Editing a minibinder against Paenibacillus 5-formyltetrahydrofolate cyclo-ligase

Target, 5-formyltetrahydrofolate cyclo-ligase from Paenibacillus: MERVQDKQALRDKMKRIRSQVPAASRELQSKAASLLAESEWLAPLRKARGRELNVCCYLSFGDEPDTGYLLQSCKAQGDRLIVPRLVGRTMKLHLLEQHQELVPGLWGIPEPPGDAEEWGSERYGEIDAIIIPGLAFDNWGGRIGFGAGYYDRLIAQIRAQEAFRVRDHESSNFPAELGAIALREQILEERVPMEPHDFRVDRIFTPDGIMEINDA

Starting binder, 67 residues: MTEKEKKQRKKGLEQKKALRKLAKKSPEAKISADEAINEIDYAINNGKLTDILLSVFQDIIEKLKKM

Computed backbone of the complex, before any changes:
Amino acid sequence: MERVQDKQALRDKMKRIRSQVPAASRELQSKAASLLAESEWLAPLRKARGRELNVCCYLSFGDEPDTGYLLQSCKAQGDRLIVPRLVGRTMKLHLLEQHQELVPGLWGIPEPPGDAEEWGSERYGEIDAIIIPGLAFDNWGGRIGFGAGYYDRLIAQIRAQEAFRVRDHESSNFPAELGAIALREQILEERVPMEPHDFRVDRIFTPDGIMEINDA
Amino acid sequence: MTEKEKKQRKKGLEQKKALRKLAKKSPEAKISADEAINEIDYAINNGKLTDILLSVFQDIIEKLKKM
């Protein structure tokens, strides 16, 4: 009970802090973090894998870091853009083709167009990189999300599919790498409260630099 | 301080000078320019001024020139 209340109090605090970041600061910070993610993560990843990437990245809204810079960079590199859409309590993923544009959804939240192909769960093991949203992050890859568990379930499904696909192909499939774009204000010096089953991100990109999260 | 860091600092200071001039174009330009100046000062004062940040500041300058 107290730990659940502590998480909710932290969420409420971080929502307030994020809302107080001036729009111009959010824009500047988001662009800087996205350029770091491209240069220090995604470009080397494309080189290591010898191809364009299947990149899953959320469509930012409101006070979130603006993911548009990262999406445009990936699009320019020829990556496949996989974007989530919330349908009730379910998260569905859609392939956003090069010619398709985002459309306004409920409350003006950007969504893929109605004819965007669903990226079915059987293809989750094909995802190379995922940009993970959060209200706050720590220096160990911990995060506090919005409380609905969408990404916890998505990551679990991705990891299950990765394990399954190793048996189906002679070529190696690399696990999806988890990165986060974060405003400077979203980084906590203390550890975020985490349950044993909570996933951690591998990299956090801020305007101030990169936090690489290693197993050592 | 390395020579690279000295060059980065010099470029940041030149960008601040340009931003102060551009801030005078309109109230909208002032908001964006002042925030960029704050970010340059923060990065300089904390030893975090990078080529990526300098490129972001330059893009803001170019956008403001077009207003």

None of these binders has been made or assayed, so every structure and every effect on binding is a computed prediction.

Variant 1. E35D and D59M are applied to the starting design, which serves as the current lead. Binder E35, in helix 2, rests against target A24 and S25 and hydrogen-bonds to S25; D59, in helix 3, forms a salt bridge with target K31. Predicted affinity decreases, and both edits are dropped. The shorter D35 reaches only A24, while M59 meets target L35. Binder L53 gains contact with target P207, but V56 and F57 lose target L28. The lost polar bonds or the lost packing could be responsible, and neither edit can be blamed individually.

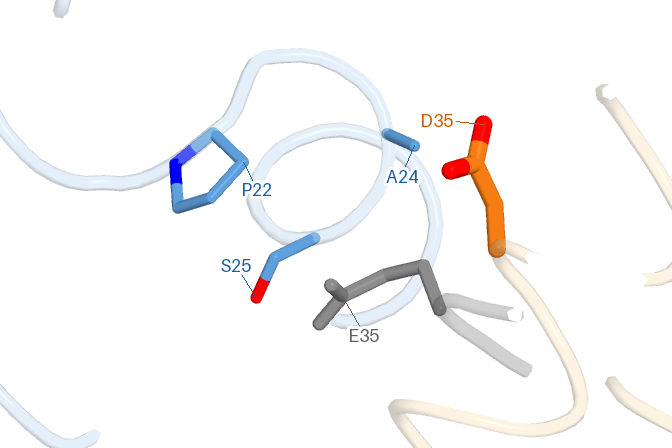
E35D near target P22, A24 and S25, with the old side chain gray, the new one orange and target residues blue. In every panel, a dashed line is a polar contact in that particular model; the text follows the consensus of the predictions, so the two can differ.

Variant 2. L53Y enlarges a helix 3 residue that only grazes target L28, A32 and P207. This is predicted to weaken binding greatly and is not kept. Y53 presses against those residues and target Q29, binder T50 gains a hydrogen bond to the P207 backbone, and binder E39 fits closer to target S25. However, E35 loses its hold on S25. The bulky ring may shift the binder unfavorably despite the added contacts.

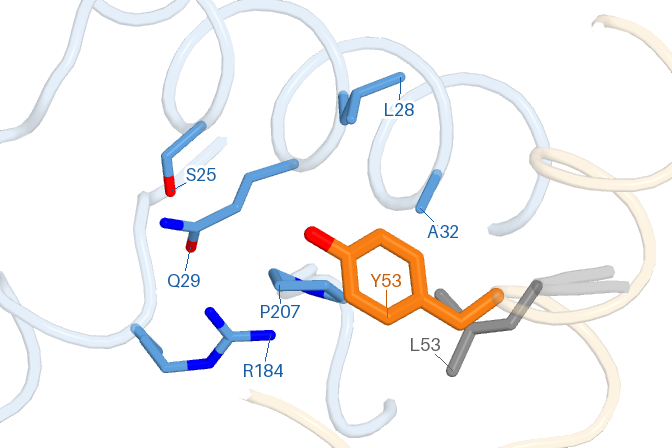
L53Y among target S25, L28, Q29, A32, R184 and P207.

Variant 3. S32M and E35H in helix 2 accompany I60M in helix 3. S32 has no lasting target contact, E35 engages target A24 and S25, and I60 lies against target L28. Predicted affinity increases, making this the current lead. M32 brushes A24, H35 sits against target P22 and A24, and M60 retains L28, although binder F57 loses it. A ring against proline and alanine may suit this nonpolar patch better than a carboxylate, but the gain belongs to the edits as a group.

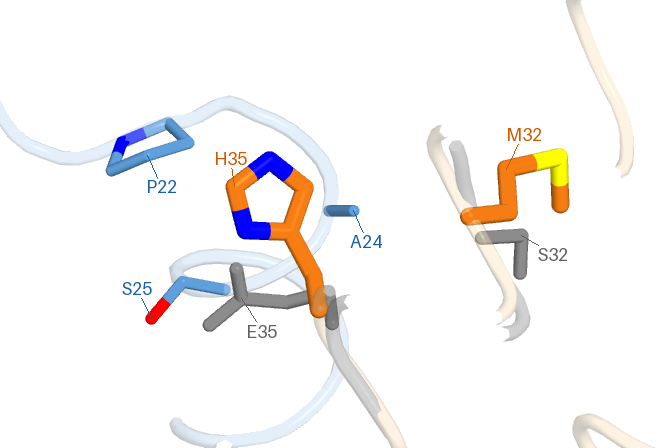
E35H and S32M beside target P22, A24 and S25.

Variant 4. G12A adds a methyl group in helix 1, where the glycine makes no regular contact with the target. The edit is predicted to strengthen binding and joins the current lead. A12 also stays clear of the target, so contacts offer no explanation. Alanine favors helices more than glycine does and may steady the binder's fold.

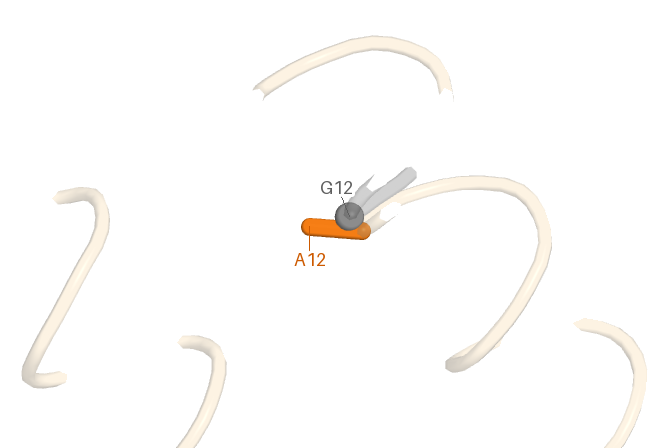
G12A, with no target residue near enough to draw.

Variant 5. E39L and D59A each remove an acid. Binder E39, in helix 2, hydrogen-bonds to target S25, leans on L28 and forms a salt bridge with R184; D59 pairs with target K31. Predicted affinity falls sharply, and the pair is discarded. The binder has no reliable placement, so new contacts cannot be assigned. Neither replacement can form a salt bridge, a plausible cause, though this variant cannot separate the two losses.

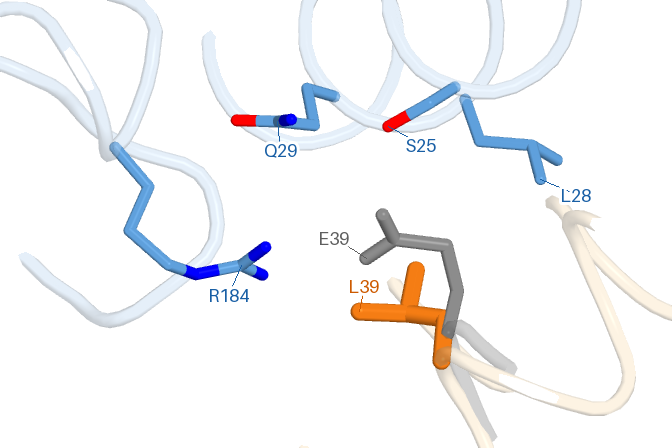
E39L overlaid on the earlier design's pose, with target S25, L28, Q29 and R184.

Variant 6. Y42W alters the helix 2 residue lying against target R184, and V56A trims the helix 3 residue nestled among target L28, K31 and A32. Together they are predicted to weaken binding severely, and neither is retained. No dependable bound arrangement emerges. Tryptophan may be too large beside R184, alanine may leave a hollow in the nonpolar contact, or both.

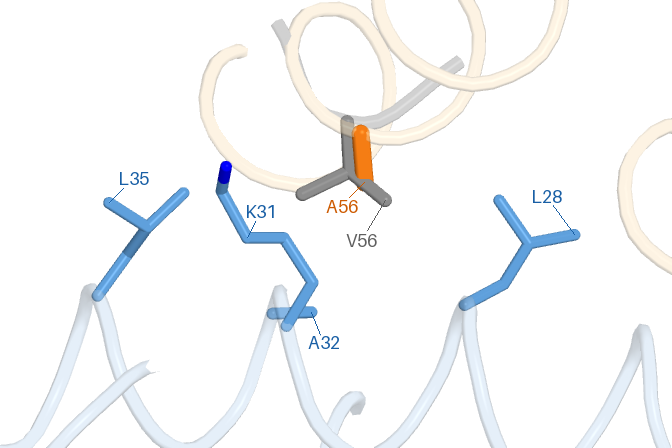
V56A with target L28, K31, A32 and L35.

Variant 7. H35M replaces the ring next to target P22 and A24, while M60N replaces the side chain covering target L28. A large decrease in predicted affinity leaves the current lead in place. The binder's position becomes uncertain. Short, polar asparagine seems a poor partner for leucine, but H35M may also contribute.

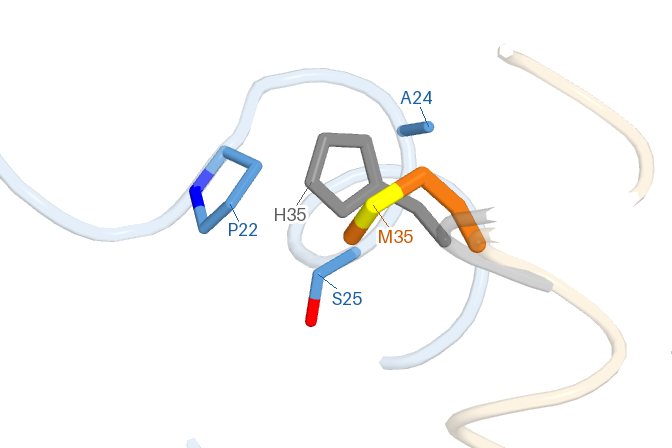
H35M near target P22, A24 and S25.

Variant 8. I52G removes a helix 3 side chain that fits against target A32, L35 and L36. Predicted affinity drops steeply, and I52 stays. The variant yields no trustworthy docking. Glycine probably costs both hydrophobic burial and helix stability, and this lone edit marks position 52 as important.

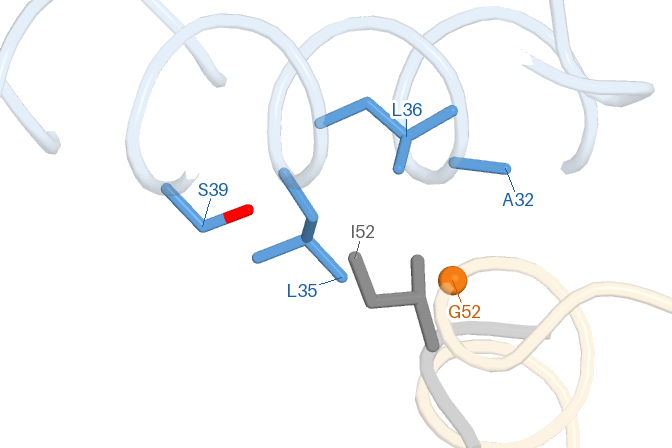
I52G opposite target A32, L35, L36 and S39.

Variant 9. Y42I exchanges the aromatic ring beside target R184 for a branched aliphatic group. This is predicted to weaken binding, so tyrosine remains. I42 still touches R184, suggesting that the kind of contact matters. Tyrosine offers arginine a flat face for a cation–π interaction and a polar hydroxyl, and isoleucine offers neither.

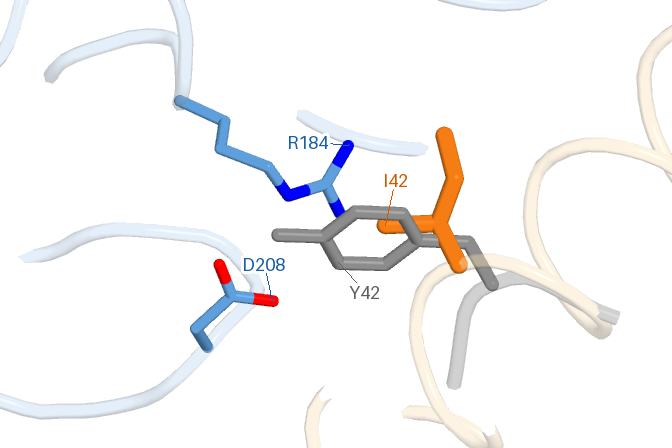
Y42I with target R184 and D208.

Variant 10. I31K, K48L and D59E are made together. Binder I31, in helix 2, has no persistent target contact, the loop residue K48 lies against target D208, and D59 bridges to target K31. Predicted affinity decreases greatly, and all three are set aside. The binder docks differently: L48 now meets target S25, E59 meets target L35, and the new lysine at 31 has no steady partner. Losing the positive charge near D208 or lengthening the acid at 59 might displace the binder, but no single cause is isolated.

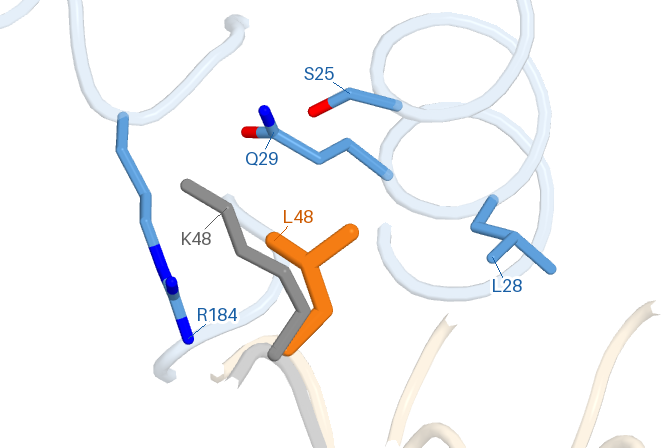
K48L with the old binder overlaid on the new pose, beside target S25, L28, Q29 and R184.

Variant 11. This variant combines E39D, L53R and D59Q. E39 engages target S25, L28 and R184, L53 skims target A32 and P207, and D59 pairs with target K31. Binding is predicted to weaken markedly, and the current lead is unchanged. No convincing complex is obtained. Aspartate may fall short of glutamate's partners, arginine brings bulk and charge to a nonpolar spot, and glutamine cannot make a salt bridge; any of these could matter.

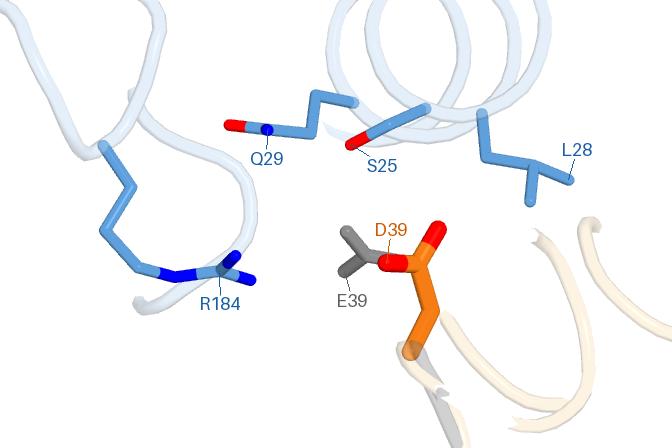
E39D overlaid on the earlier design's pose, with target S25, L28, Q29 and R184.

Variant 12. M32Q, Y42F and L53M change binder residues that respectively brush target A24, lie against R184, and graze A32 and P207. Predicted affinity is much lower, and the edits are not carried forward. Q32 loses A24, F42 keeps R184, and M53 settles against P207. These modest differences do not explain so large a decrease, and it cannot be pinned on the missing tyrosine hydroxyl.

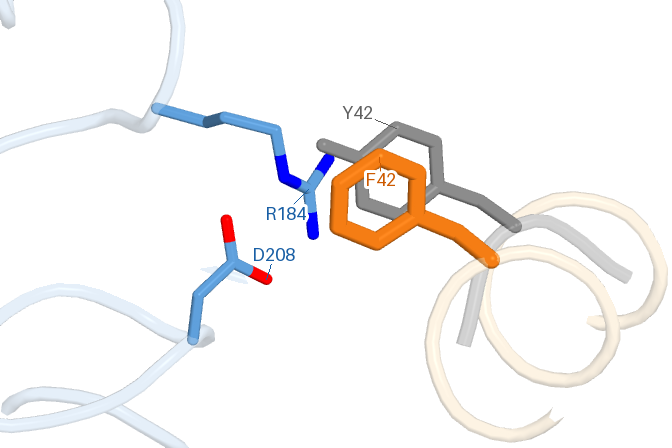
Y42F with target R184 and D208.

Variant 13. I40V in helix 2 and T50S in the following loop each remove a methyl group from a residue without steady target contact. Predicted affinity increases, and both enter the current lead. Neither new residue engages the target, but binder E39 now fits against target S25 as well as hydrogen-bonding to it, while H35 loses A24. A subtle reseating of helix 2 may be the reason, arising from either edit or both.

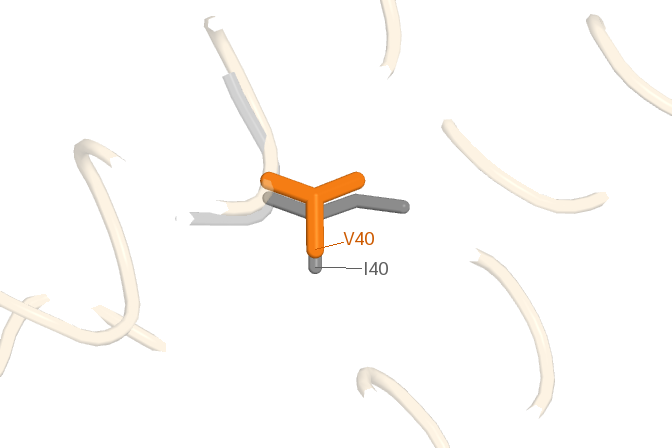
I40V, with no target residue within drawing range.

Variant 14. H35K puts a flexible cation in place of the ring that now rests only on target P22. The edit is predicted to weaken binding greatly and is dropped. The binder no longer docks with any certainty. Lysine's charge may be unwelcome at the small, largely nonpolar patch around P22 and A24.

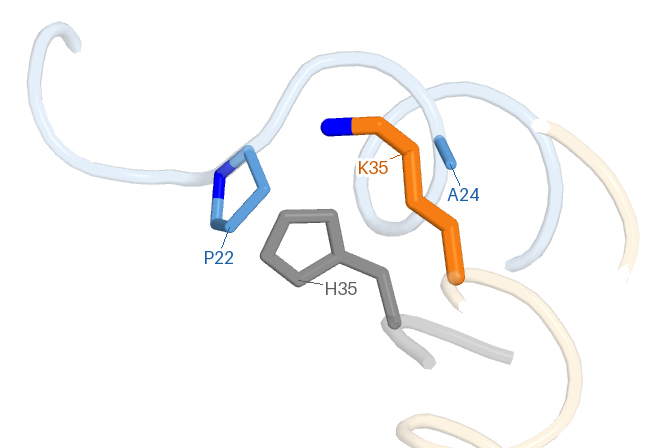
H35K near target P22 and A24.

Variant 15. E39L is now tried alone, replacing the glutamate that links target S25, L28 and R184. Predicted affinity decreases steeply, so E39 is retained. As in variant 5, no reliable placement results, this time with D59 intact. Leucine could suit L28 but supplies neither a hydrogen bond nor a salt bridge, which suggests that the carboxylate is what counts.

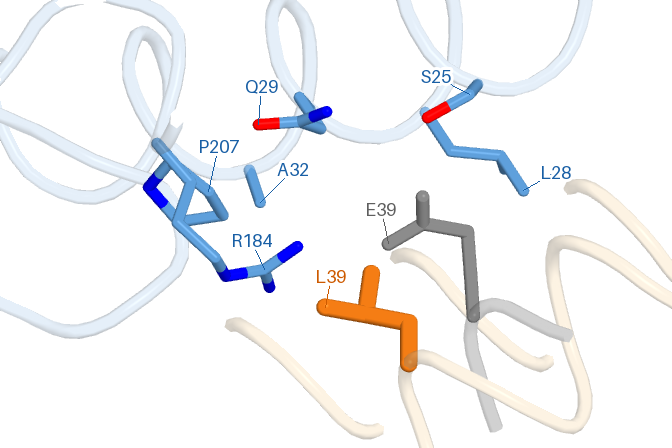
E39L among target S25, L28, Q29, A32, R184 and P207.

Variant 16. H35V places a small, branched side chain where histidine meets target P22. Predicted affinity is essentially unchanged, and the current lead keeps H35. V35 touches target P22, A24 and S25, while binder E39 loses its close fit against S25. The ring therefore seems dispensable: a compact, uncharged group appears to serve about as well.

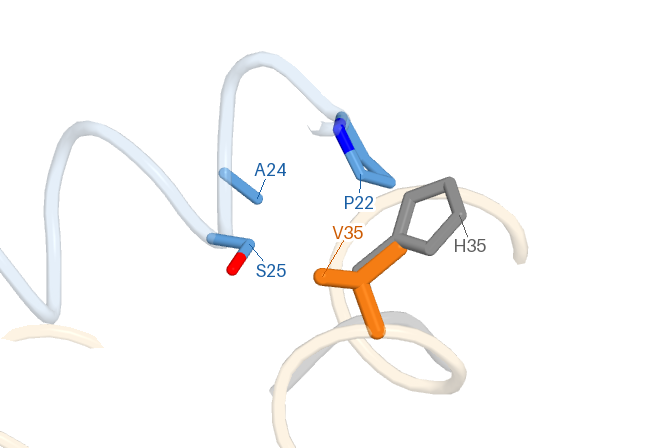
H35V beside target P22, A24 and S25.

Variant 17. E39K reverses the charge of the residue that bonds to target S25 and R184 and leans on L28. Binding is predicted to weaken drastically, and the edit is discarded. No credible bound position is found. Lysine would likely repel R184, consistent with a need for an acid here.

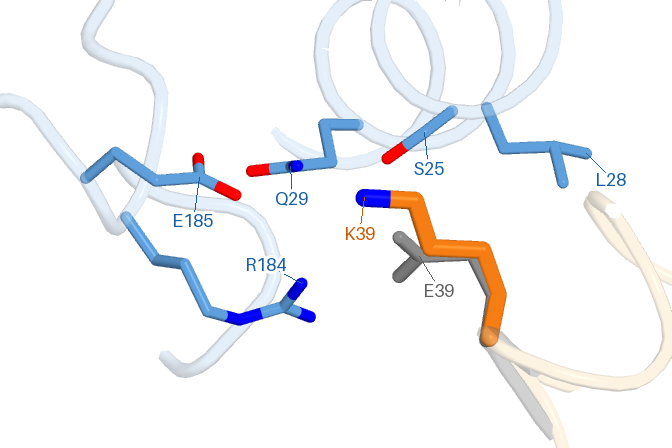
E39K overlaid on the earlier design's pose, with target S25, L28, Q29, R184 and E185.

The best design overall is variant 13, which carries G12A, S32M, E35H, I40V, T50S and I60M. Its predicted affinity is far higher than that of the starting design, and its interface is modelled with confidence.

Final binder: MTEKEKKQRKKALEQKKALRKLAKKSPEAKIMADHAINEVDYAINNGKLSDILLSVFQDMIEKLKKM

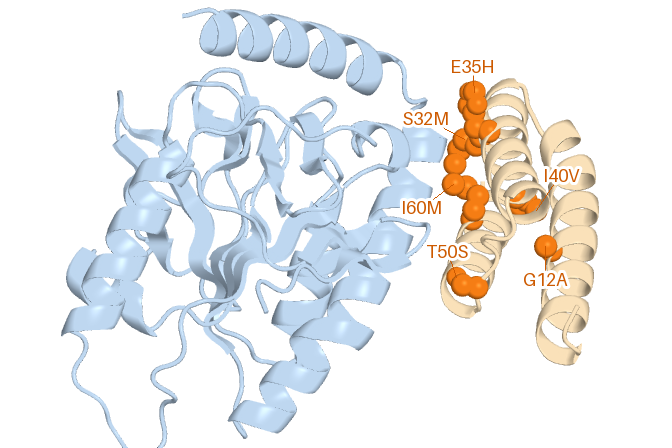
The final complex, with the target pale blue, the binder pale orange and side chains that differ from the start as orange spheres.

The predictions favor a binder that lays nonpolar side chains along the target helix spanning L28 to L36. Binder I52 covers target A32, L35 and L36, V56 fits among L28, K31 and A32, and M60 covers L28. The evidence is clearest for I52, since the unfavorable edits at 56 and 60 come paired with others. Position 53 does best with leucine among the residues tried, and the extra contact made by tyrosine is no advantage.

Around that strip, the predictions favor glutamate at 39, reaching target S25 and R184, and tyrosine at 42, also against R184. Position 35 accepts histidine or valine against target P22. The final model also places binder K48 against target D208 and forms salt bridges from D59 to target K31 and from K63 to target E27, although none of these binder positions is edited in isolation. Small edits away from the interface, such as G12A, can also raise predicted affinity. The changes to avoid are leucine or lysine at 39, lysine at 35, isoleucine at 42, glycine at 52 and tyrosine at 53.